Interviewer: What part of the target does the binder cover?

Designer: The target is the DNA damage-inducible protein DinB from Meiothermus. The binder, an 89-residue miniprotein, lies across a helical face, the loops beside it and a pair of strands, where aromatic side chains mix with charged ones. Every structure and binding effect here is computed, not measured in a laboratory.

Interviewer: The target sequence is: MNDDLRVFYGWVRRSREILFGYCTSLPPEIYTQERPDFAFGSMRNLHAHVADCYLWWVGTVGLGKPQAPIQGSEVPDVAAMRKVFAQADAVVEEALQTFNQLDQIYEWTHPRKGWKAKVSQRWLLLHPITHEFHHKGQITALGRVLGHPAVLSPGMDTDLVNPEF

The starting binder is: HDEDEELEELLYIAGEAVGMTEEQISRLIRLFKERGYPLSFIFEFFQMMLQLKEMGANIDSDDVDEFLDAMENGSGNWYQIFYHLFIYP

Predicted starting complex, target first:
Amino acid sequence: MNDDLRVFYGWVRRSREILFGYCTSLPPEIYTQERPDFAFGSMRNLHAHVADCYLWWVGTVGLGKPQAPIQGSEVPDVAAMRKVFAQADAVVEEALQTFNQLDQIYEWTHPRKGWKAKVSQRWLLLHPITHEFHHKGQITALGRVLGHPAVLSPGMDTDLVNPEF
Amino acid sequence: HDEDEELEELLYIAGEAVGMTEEQISRLIRLFKERGYPLSFIFEFFQMMLQLKEMGANIDSDDVDEFLDAMENGSGNWYQIFYHLFIYP
Repeated sequence: MNDDLRVFYGWVRRSREILFGYCTSLPPEIYTQERPDFAFGSMRNLHAHVADCYLWWVGTVGLGKPQAPIQGSEVPDVAAMRKVFAQADAVVEEALQTFNQLDQIYEWTHPRKGWKAKVSQRWLLLHPITHEFHHKGQITALGRVLGHPAVLSPGMDTDLVNPEF
Repeated sequence: HDEDEELEELLYIAGEAVGMTEEQISRLIRLFKERGYPLSFIFEFFQMMLQLKEMGANIDSDDVDEFLDAMENGSGNWYQIFYHLFIYP
């Protein structure tokens, strides 16, 4: 598969590991605490939603391999969420090896609800990545609201992370 | 003279515009209040429904009842319920 996409996903995974480090540093109840006035309610729910995005778009839609949804309440802590993302990684690694018509556009129809999207294999890989960084921002914002600002954690700002070259 | 019910009146207008019955809208408002969600999130719920319908979704009254039932049973945050029922089932 494309070396550029493989390199880019490597950088995504490094950013994800830094965020997991932040989440691991928190009191466990902060990771799972629901705040009803915040989107998805908790850091755990936001993380589960990101994993769902990879499993659905890359796994179910892109690879044709059905993936079960991630119930946030069934993922008790950060260590368990790391295992969920290992499952998402396996799906993405398979797609990086097997996707070979990256820019061919086709219409996909949701099998039960009927809504339609125009997709490509490139979009299926990249959309969950943009989604992950969007929700990383929400997780860190929620951490700040709860008195645990992520800005004090090393490497949380992507401009402050040196590339591995 | 009453409390400011203008927001709920707007929710009924918007909810009927996306095809929900008064009973479904009333139930949605009650459930969001019970869960402590700001009622402004209900406009976001309507917008998400509208976007799916514009993409060709076949969302009917039974689907809305399924969402409301999941909310009633305490199955999780309303965003998760929405995504699991309509987007990533």

Each mutant is compared with the incumbent, the best design so far. With glutamate in place of the binder's Asn58, does it become less sticky toward the target?

Designer: No, it is predicted to be about equally sticky, so the incumbent stays. This loop residue hydrogen-bonds to the target's Lys113 backbone to backbone, which either side chain allows. Elsewhere, the binder's Glu66 gains a salt bridge to Lys113, while its Gln80 loses a hydrogen bond to the target's Asn45.

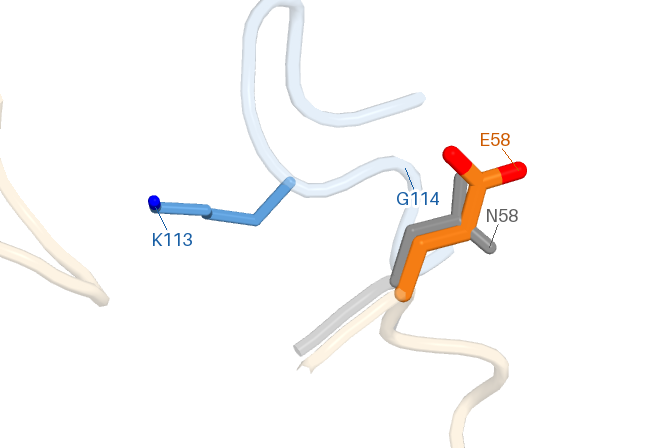
Glutamate in place of Asn58 near the target's Lys113 and Gly114, with the old side chain gray, the new one orange and target residues blue. Here and below, any dashes link polar atoms that lie close in one sampled model; some don't hold up in repeat predictions, and the text doesn't count them.

Interviewer: Does leucine in place of the binder's Tyr83 disrupt association?

Designer: Yes, the prediction is weaker association, and leucine is dropped. From the binder's fifth helix, tyrosine rests against the target's Phe40 and His49. Leucine keeps Phe40 but misses His49, which may be the cost, though neighbouring contacts shift too.

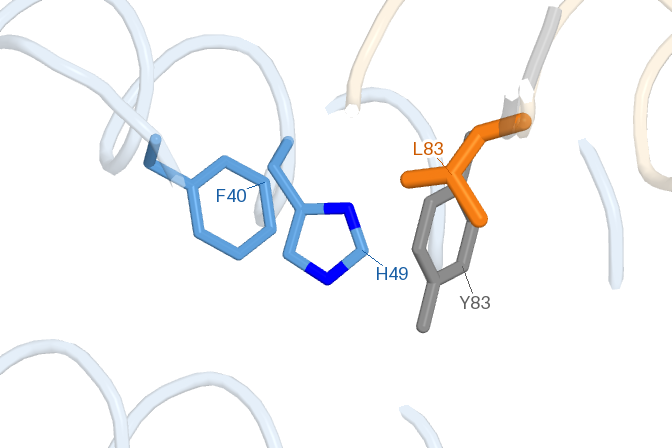
Leucine in place of Tyr83, with the target's Phe40 and His49.

Interviewer: Is arginine in place of Gln80, on that same helix, favourable or unfavourable?

Designer: Strongly unfavourable by prediction, so glutamine stays. It lies against the target's Asn45 and hydrogen-bonds to it. Arginine abandons that for a salt bridge with the target's Asp52 and a hydrogen bond to the Ile70 backbone. The binder's His84 already uses those partners in the incumbent, so arginine may be intruding on an occupied site.

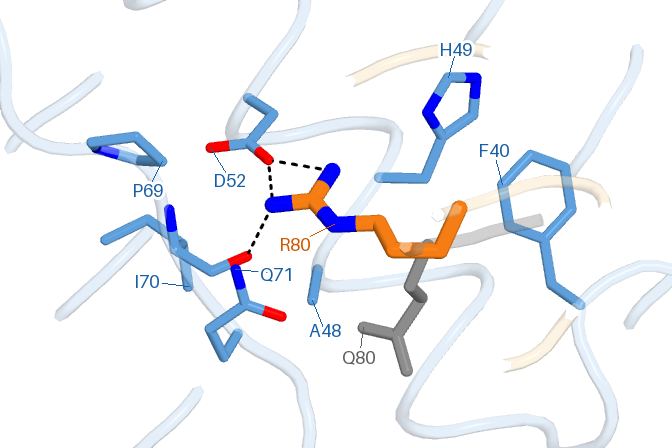
Arginine in place of Gln80, with target residues including Asp52 and Ile70.

Interviewer: With lysine in place of Arg35 and alanine in place of Pro89, is the binder less sticky?

Designer: No, it is predicted to be stickier, and this mutant becomes the incumbent. Position 35, in the second helix, only grazes the target's Pro36 either way. At the binder's tip, proline leans on the target's Trp56 and His110, whereas alanine hydrogen-bonds to His110 through its backbone. Removing the proline ring may free the chain end to make that bond, but the substitutions arrive together, so neither can claim the gain.

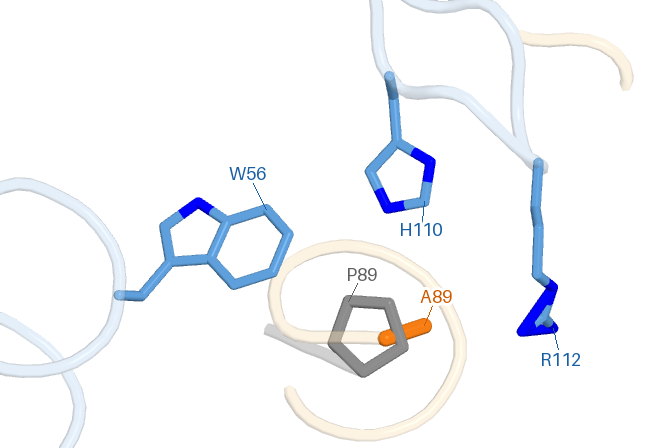
Alanine in place of Pro89, with the target's Trp56, His110 and Arg112.

Interviewer: Do tryptophan in place of the binder's Asp63 and threonine in place of its Ser75 disrupt association?

Designer: Yes, severely in the prediction, and both are discarded. Asp63, in the fourth helix, forms a salt bridge with the target's Lys113 that uncharged tryptophan cannot replace. Loop position 75 has no lasting contact either way. Despite gains along the fifth helix, the binder's Leu52 and Met55 also let go of the target's Trp115 and Lys116. The lost bridge is a plausible cause, but the pairing leaves that open.

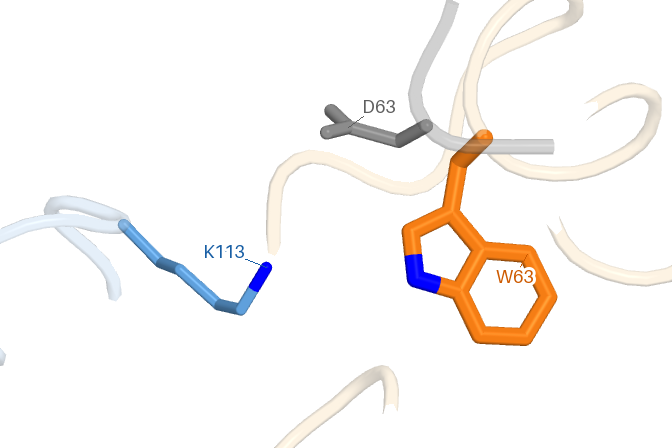
Tryptophan in place of Asp63, with the target's Lys113.

Interviewer: Is lysine in place of the binder's Met55 favourable or unfavourable?

Designer: Neither; it is predicted to be neutral and is not kept. Both residues, in the third helix, lie against the target's Trp115 and make a backbone hydrogen bond with its Lys116. Lysine's long hydrocarbon stem can presumably cover the ring much as methionine does. New contacts from the binder's Phe86 and Ile87 bring no clear gain.

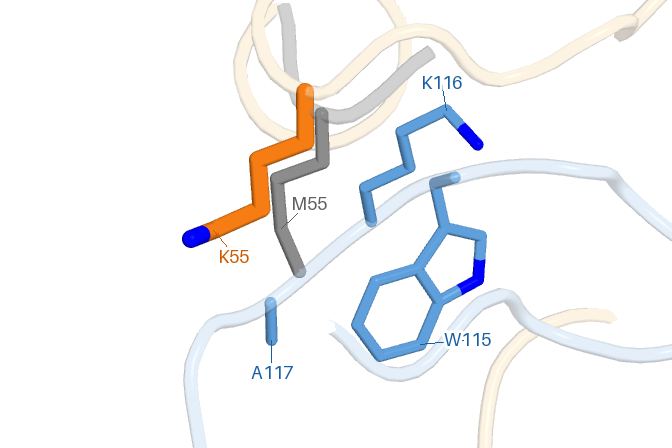
Lysine in place of Met55, with the target's Trp115, Lys116 and Ala117.

Interviewer: With glutamine in place of Phe41, is the binder less sticky?

Designer: No, its predicted stickiness is about the same, and the incumbent holds. Phenylalanine, also in the third helix, rests on the target's Asp37. Glutamine instead hydrogen-bonds to the backbone of the target's Pro36, apparently an even trade.

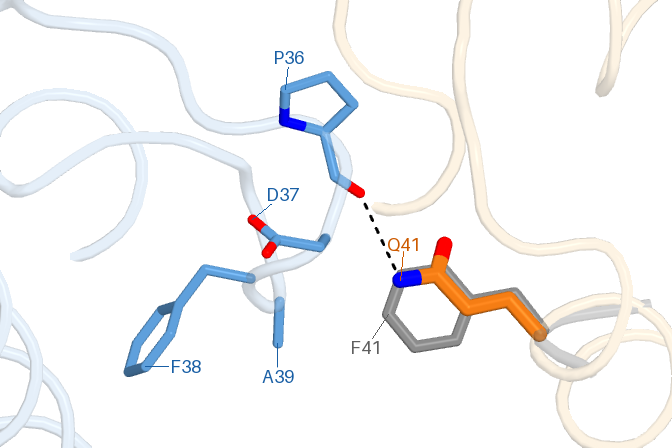
Glutamine in place of Phe41, with the target's loop from Pro36 to Ala39.

Interviewer: Does phenylalanine in place of the binder's Tyr79 disrupt association?

Designer: No, modelled association is essentially unaffected, and tyrosine remains. Either ring reaches from the fifth helix to the target's Ala39 and Phe40, suggesting that the hydroxyl adds little against this nonpolar patch.

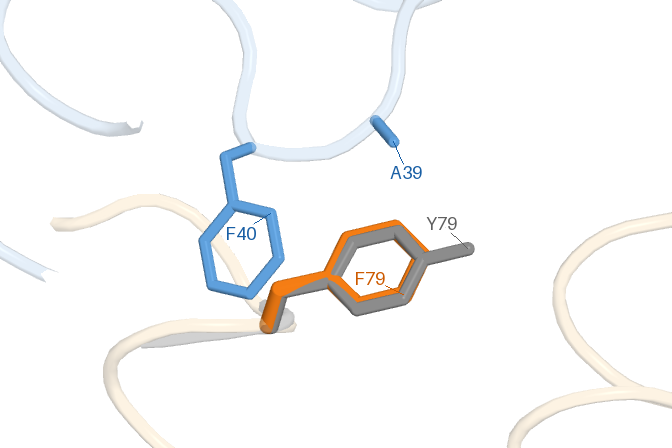
Phenylalanine in place of Tyr79, with the target's Ala39 and Phe40.

Interviewer: Is glutamine in place of the binder's Tyr83 favourable or unfavourable?

Designer: The prediction is unfavourable, so it is set aside. Like leucine, glutamine keeps the target's Phe40 and loses His49. The binder's Ile87 picks up the target's Trp115, seemingly without making up the difference.

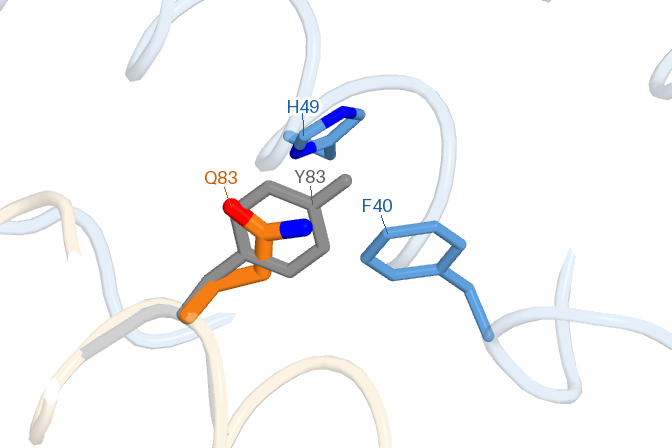
Glutamine in place of Tyr83, with the target's Phe40 and His49.

Interviewer: With aspartate in place of Tyr37, does the binder become less sticky?

Designer: Yes, it is predicted to be far less sticky, and tyrosine stays. From a binder loop, its ring covers the target's Pro36, which aspartate hardly reaches. The binder's Pro38 also shifts from the target's Asp37 to Pro36. Aromatic rings stack well on proline, and a negative charge may be unwelcome near that target aspartate.

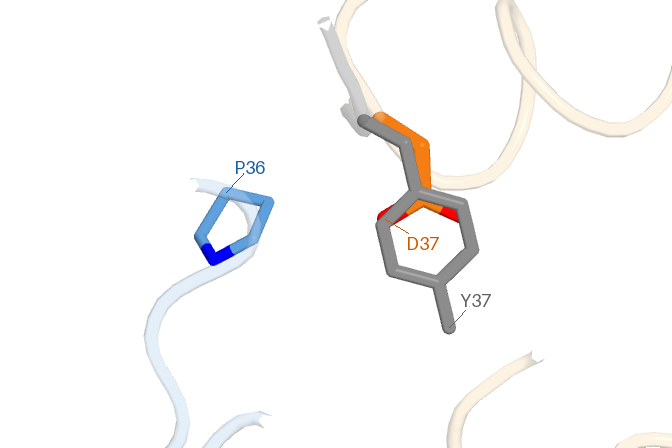
Aspartate in place of Tyr37, with the target's Pro36.

Interviewer: Does leucine in place of the binder's Ala57 disrupt association?

Designer: Yes, association is computed to weaken, so alanine is retained. Both touch the target's Trp115 from a loop. With leucine, though, the binder's Leu52 loses that ring, and its Asn58 loses the backbone bond to the target's Lys113. I infer that the extra bulk displaces its neighbours.

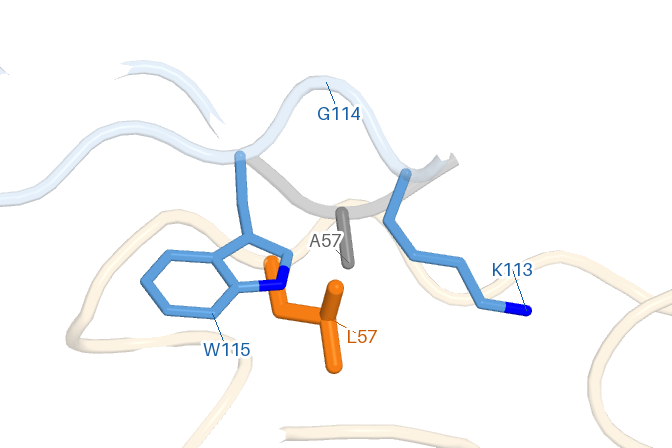
Leucine in place of Ala57, with the target's Lys113, Gly114 and Trp115.

Interviewer: Is leucine in place of the binder's Tyr88 favourable or unfavourable?

Designer: Unfavourable in the model, and it goes no further. This tyrosine in the binder's tail spreads across the target's His49, Asp52, Cys53 and Trp56. Leucine keeps Asp52 and Trp56 and finds the target's Pro69, but gives up His49 and Cys53. A broad, flat ring probably suits this helical face better.

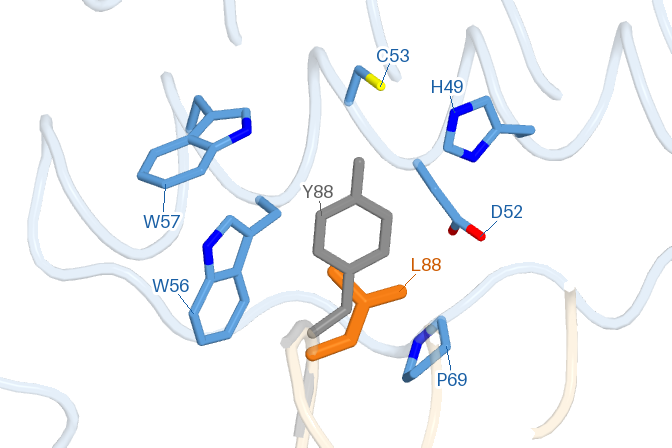
Leucine in place of Tyr88, with the target's His49, Asp52, Cys53, Trp56, Trp57 and Pro69.

Interviewer: With tryptophan in place of Tyr37, is the binder less sticky?

Designer: Yes, it is expected to be less sticky, though the drop is smaller than with aspartate. The incumbent stays. Tryptophan still lies against the target's Pro36, and the binder's Ile87 gains the target's Trp115, so the contacts don't explain the decline.

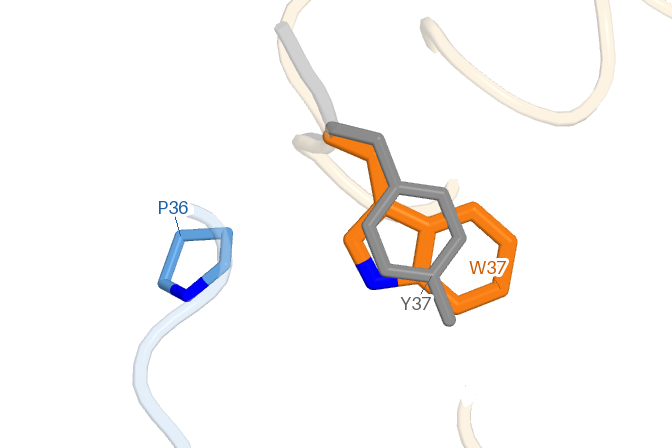
Tryptophan in place of Tyr37, with the target's Pro36.

Interviewer: Does aspartate in place of the binder's Tyr83 disrupt association?

Designer: No, predicted association is about unchanged, so tyrosine is kept. Aspartate gives up the ring's contacts with the target's Phe40 and His49 but hydrogen-bonds to His49. Leucine and glutamine both lose that histidine and fare worse, so engaging it may matter more than being aromatic.

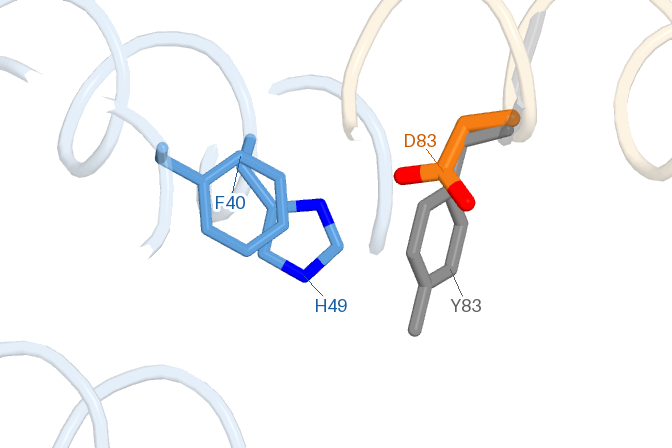
Aspartate in place of Tyr83, with the target's Phe40 and His49.

Interviewer: Is glutamate in place of the binder's Gly76 favourable or unfavourable?

Designer: Favourable by prediction, and this mutant is the new incumbent. Glycine, in the loop before the fifth helix, makes no lasting contact with the target. Glutamate reaches the target's Ser73 and forms a hydrogen bond. The gain likely comes from adding a polar contact without surrendering an existing one.

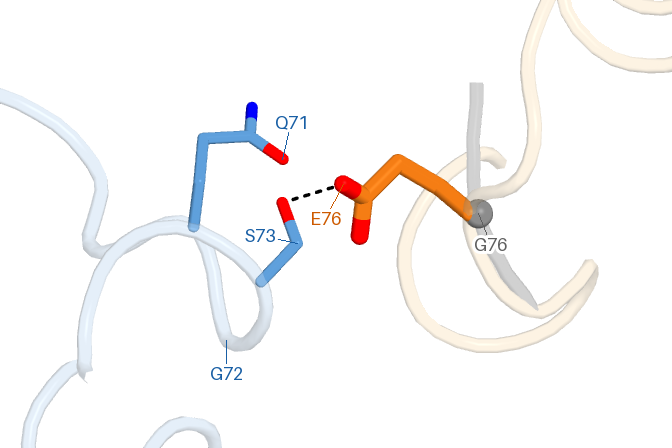
Glutamate in place of Gly76, with the target's Gln71, Gly72 and Ser73.

Interviewer: With valine in place of Phe46 and lysine in place of Met55, is the binder less sticky?

Designer: No, it is modelled as about equally sticky, and neither is adopted. Position 46, in the third helix, has no persistent target contact with either residue. Lysine again preserves methionine's contacts with the target's Trp115 and Lys116. The binder's Glu76, Phe86 and Ile87 gain contacts, while its His84 loses a hydrogen bond to the target's Gln71.

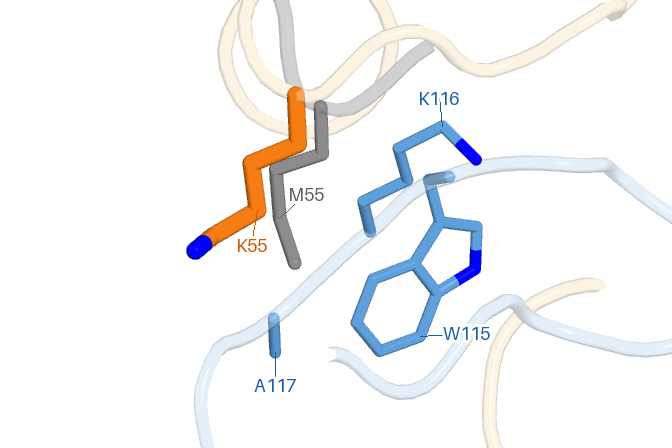
Lysine in place of Met55, with the target's Trp115, Lys116 and Ala117.

Interviewer: In this incumbent, does glutamine in place of Phe41 disrupt association?

Designer: No, the prediction again shows little change, and phenylalanine stays. The ring here touches the target's Phe38 as well as Asp37, yet glutamine's hydrogen bond to the target's Pro36 backbone still seems to compensate.

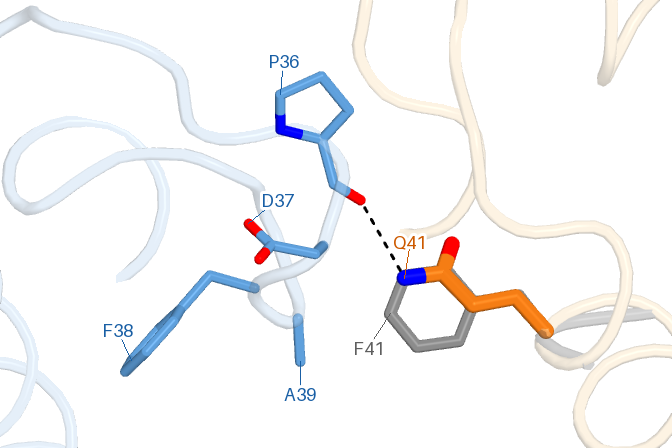
Glutamine in place of Phe41, with the target's Pro36, Asp37, Phe38 and Ala39.

Interviewer: Which design comes out best overall?

Designer: The one with lysine in place of Arg35, glutamate in place of Gly76 and alanine in place of Pro89. It is predicted to bind far better than the start, with a confidently modelled interface.

Its sequence is: HDEDEELEELLYIAGEAVGMTEEQISRLIRLFKEKGYPLSFIFEFFQMMLQLKEMGANIDSDDVDEFLDAMENGSENWYQIFYHLFIYA

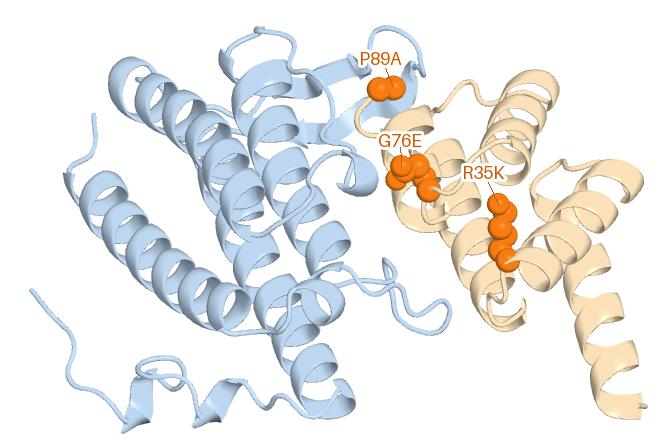
The final complex, with the target pale blue, the binder pale orange and the side chains that differ from the start as orange spheres.

Interviewer: So what does this target want from a binder?

Designer: The predictions favour rings over its loop and helical face: binder Tyr37 on the target's Pro36, tyrosine or phenylalanine at 79 on Ala39 and Phe40, and Tyr88 across His49, Asp52, Cys53 and Trp56. Binder position 83 does best engaging the target's His49, through tyrosine or aspartate.

Among polar contacts, they favour binder Gln80 beside the target's Asn45 and Glu76 reaching Ser73, with His84 bonded to Asp52 throughout the incumbents. Around the target's Trp115, they favour a small residue at binder position 57 and a long one at 55. Binder Asp63, paired with the target's Lys113, and Ala89, bonded through its backbone to His110 and Arg112, look worth keeping, though neither effect is isolated.

Binder positions 41 and 58 tolerate the substitutions tried. The predictions argue against aspartate or tryptophan at 37, extra bulk at 57, arginine at 80, leucine or glutamine at 83, and leucine at 88.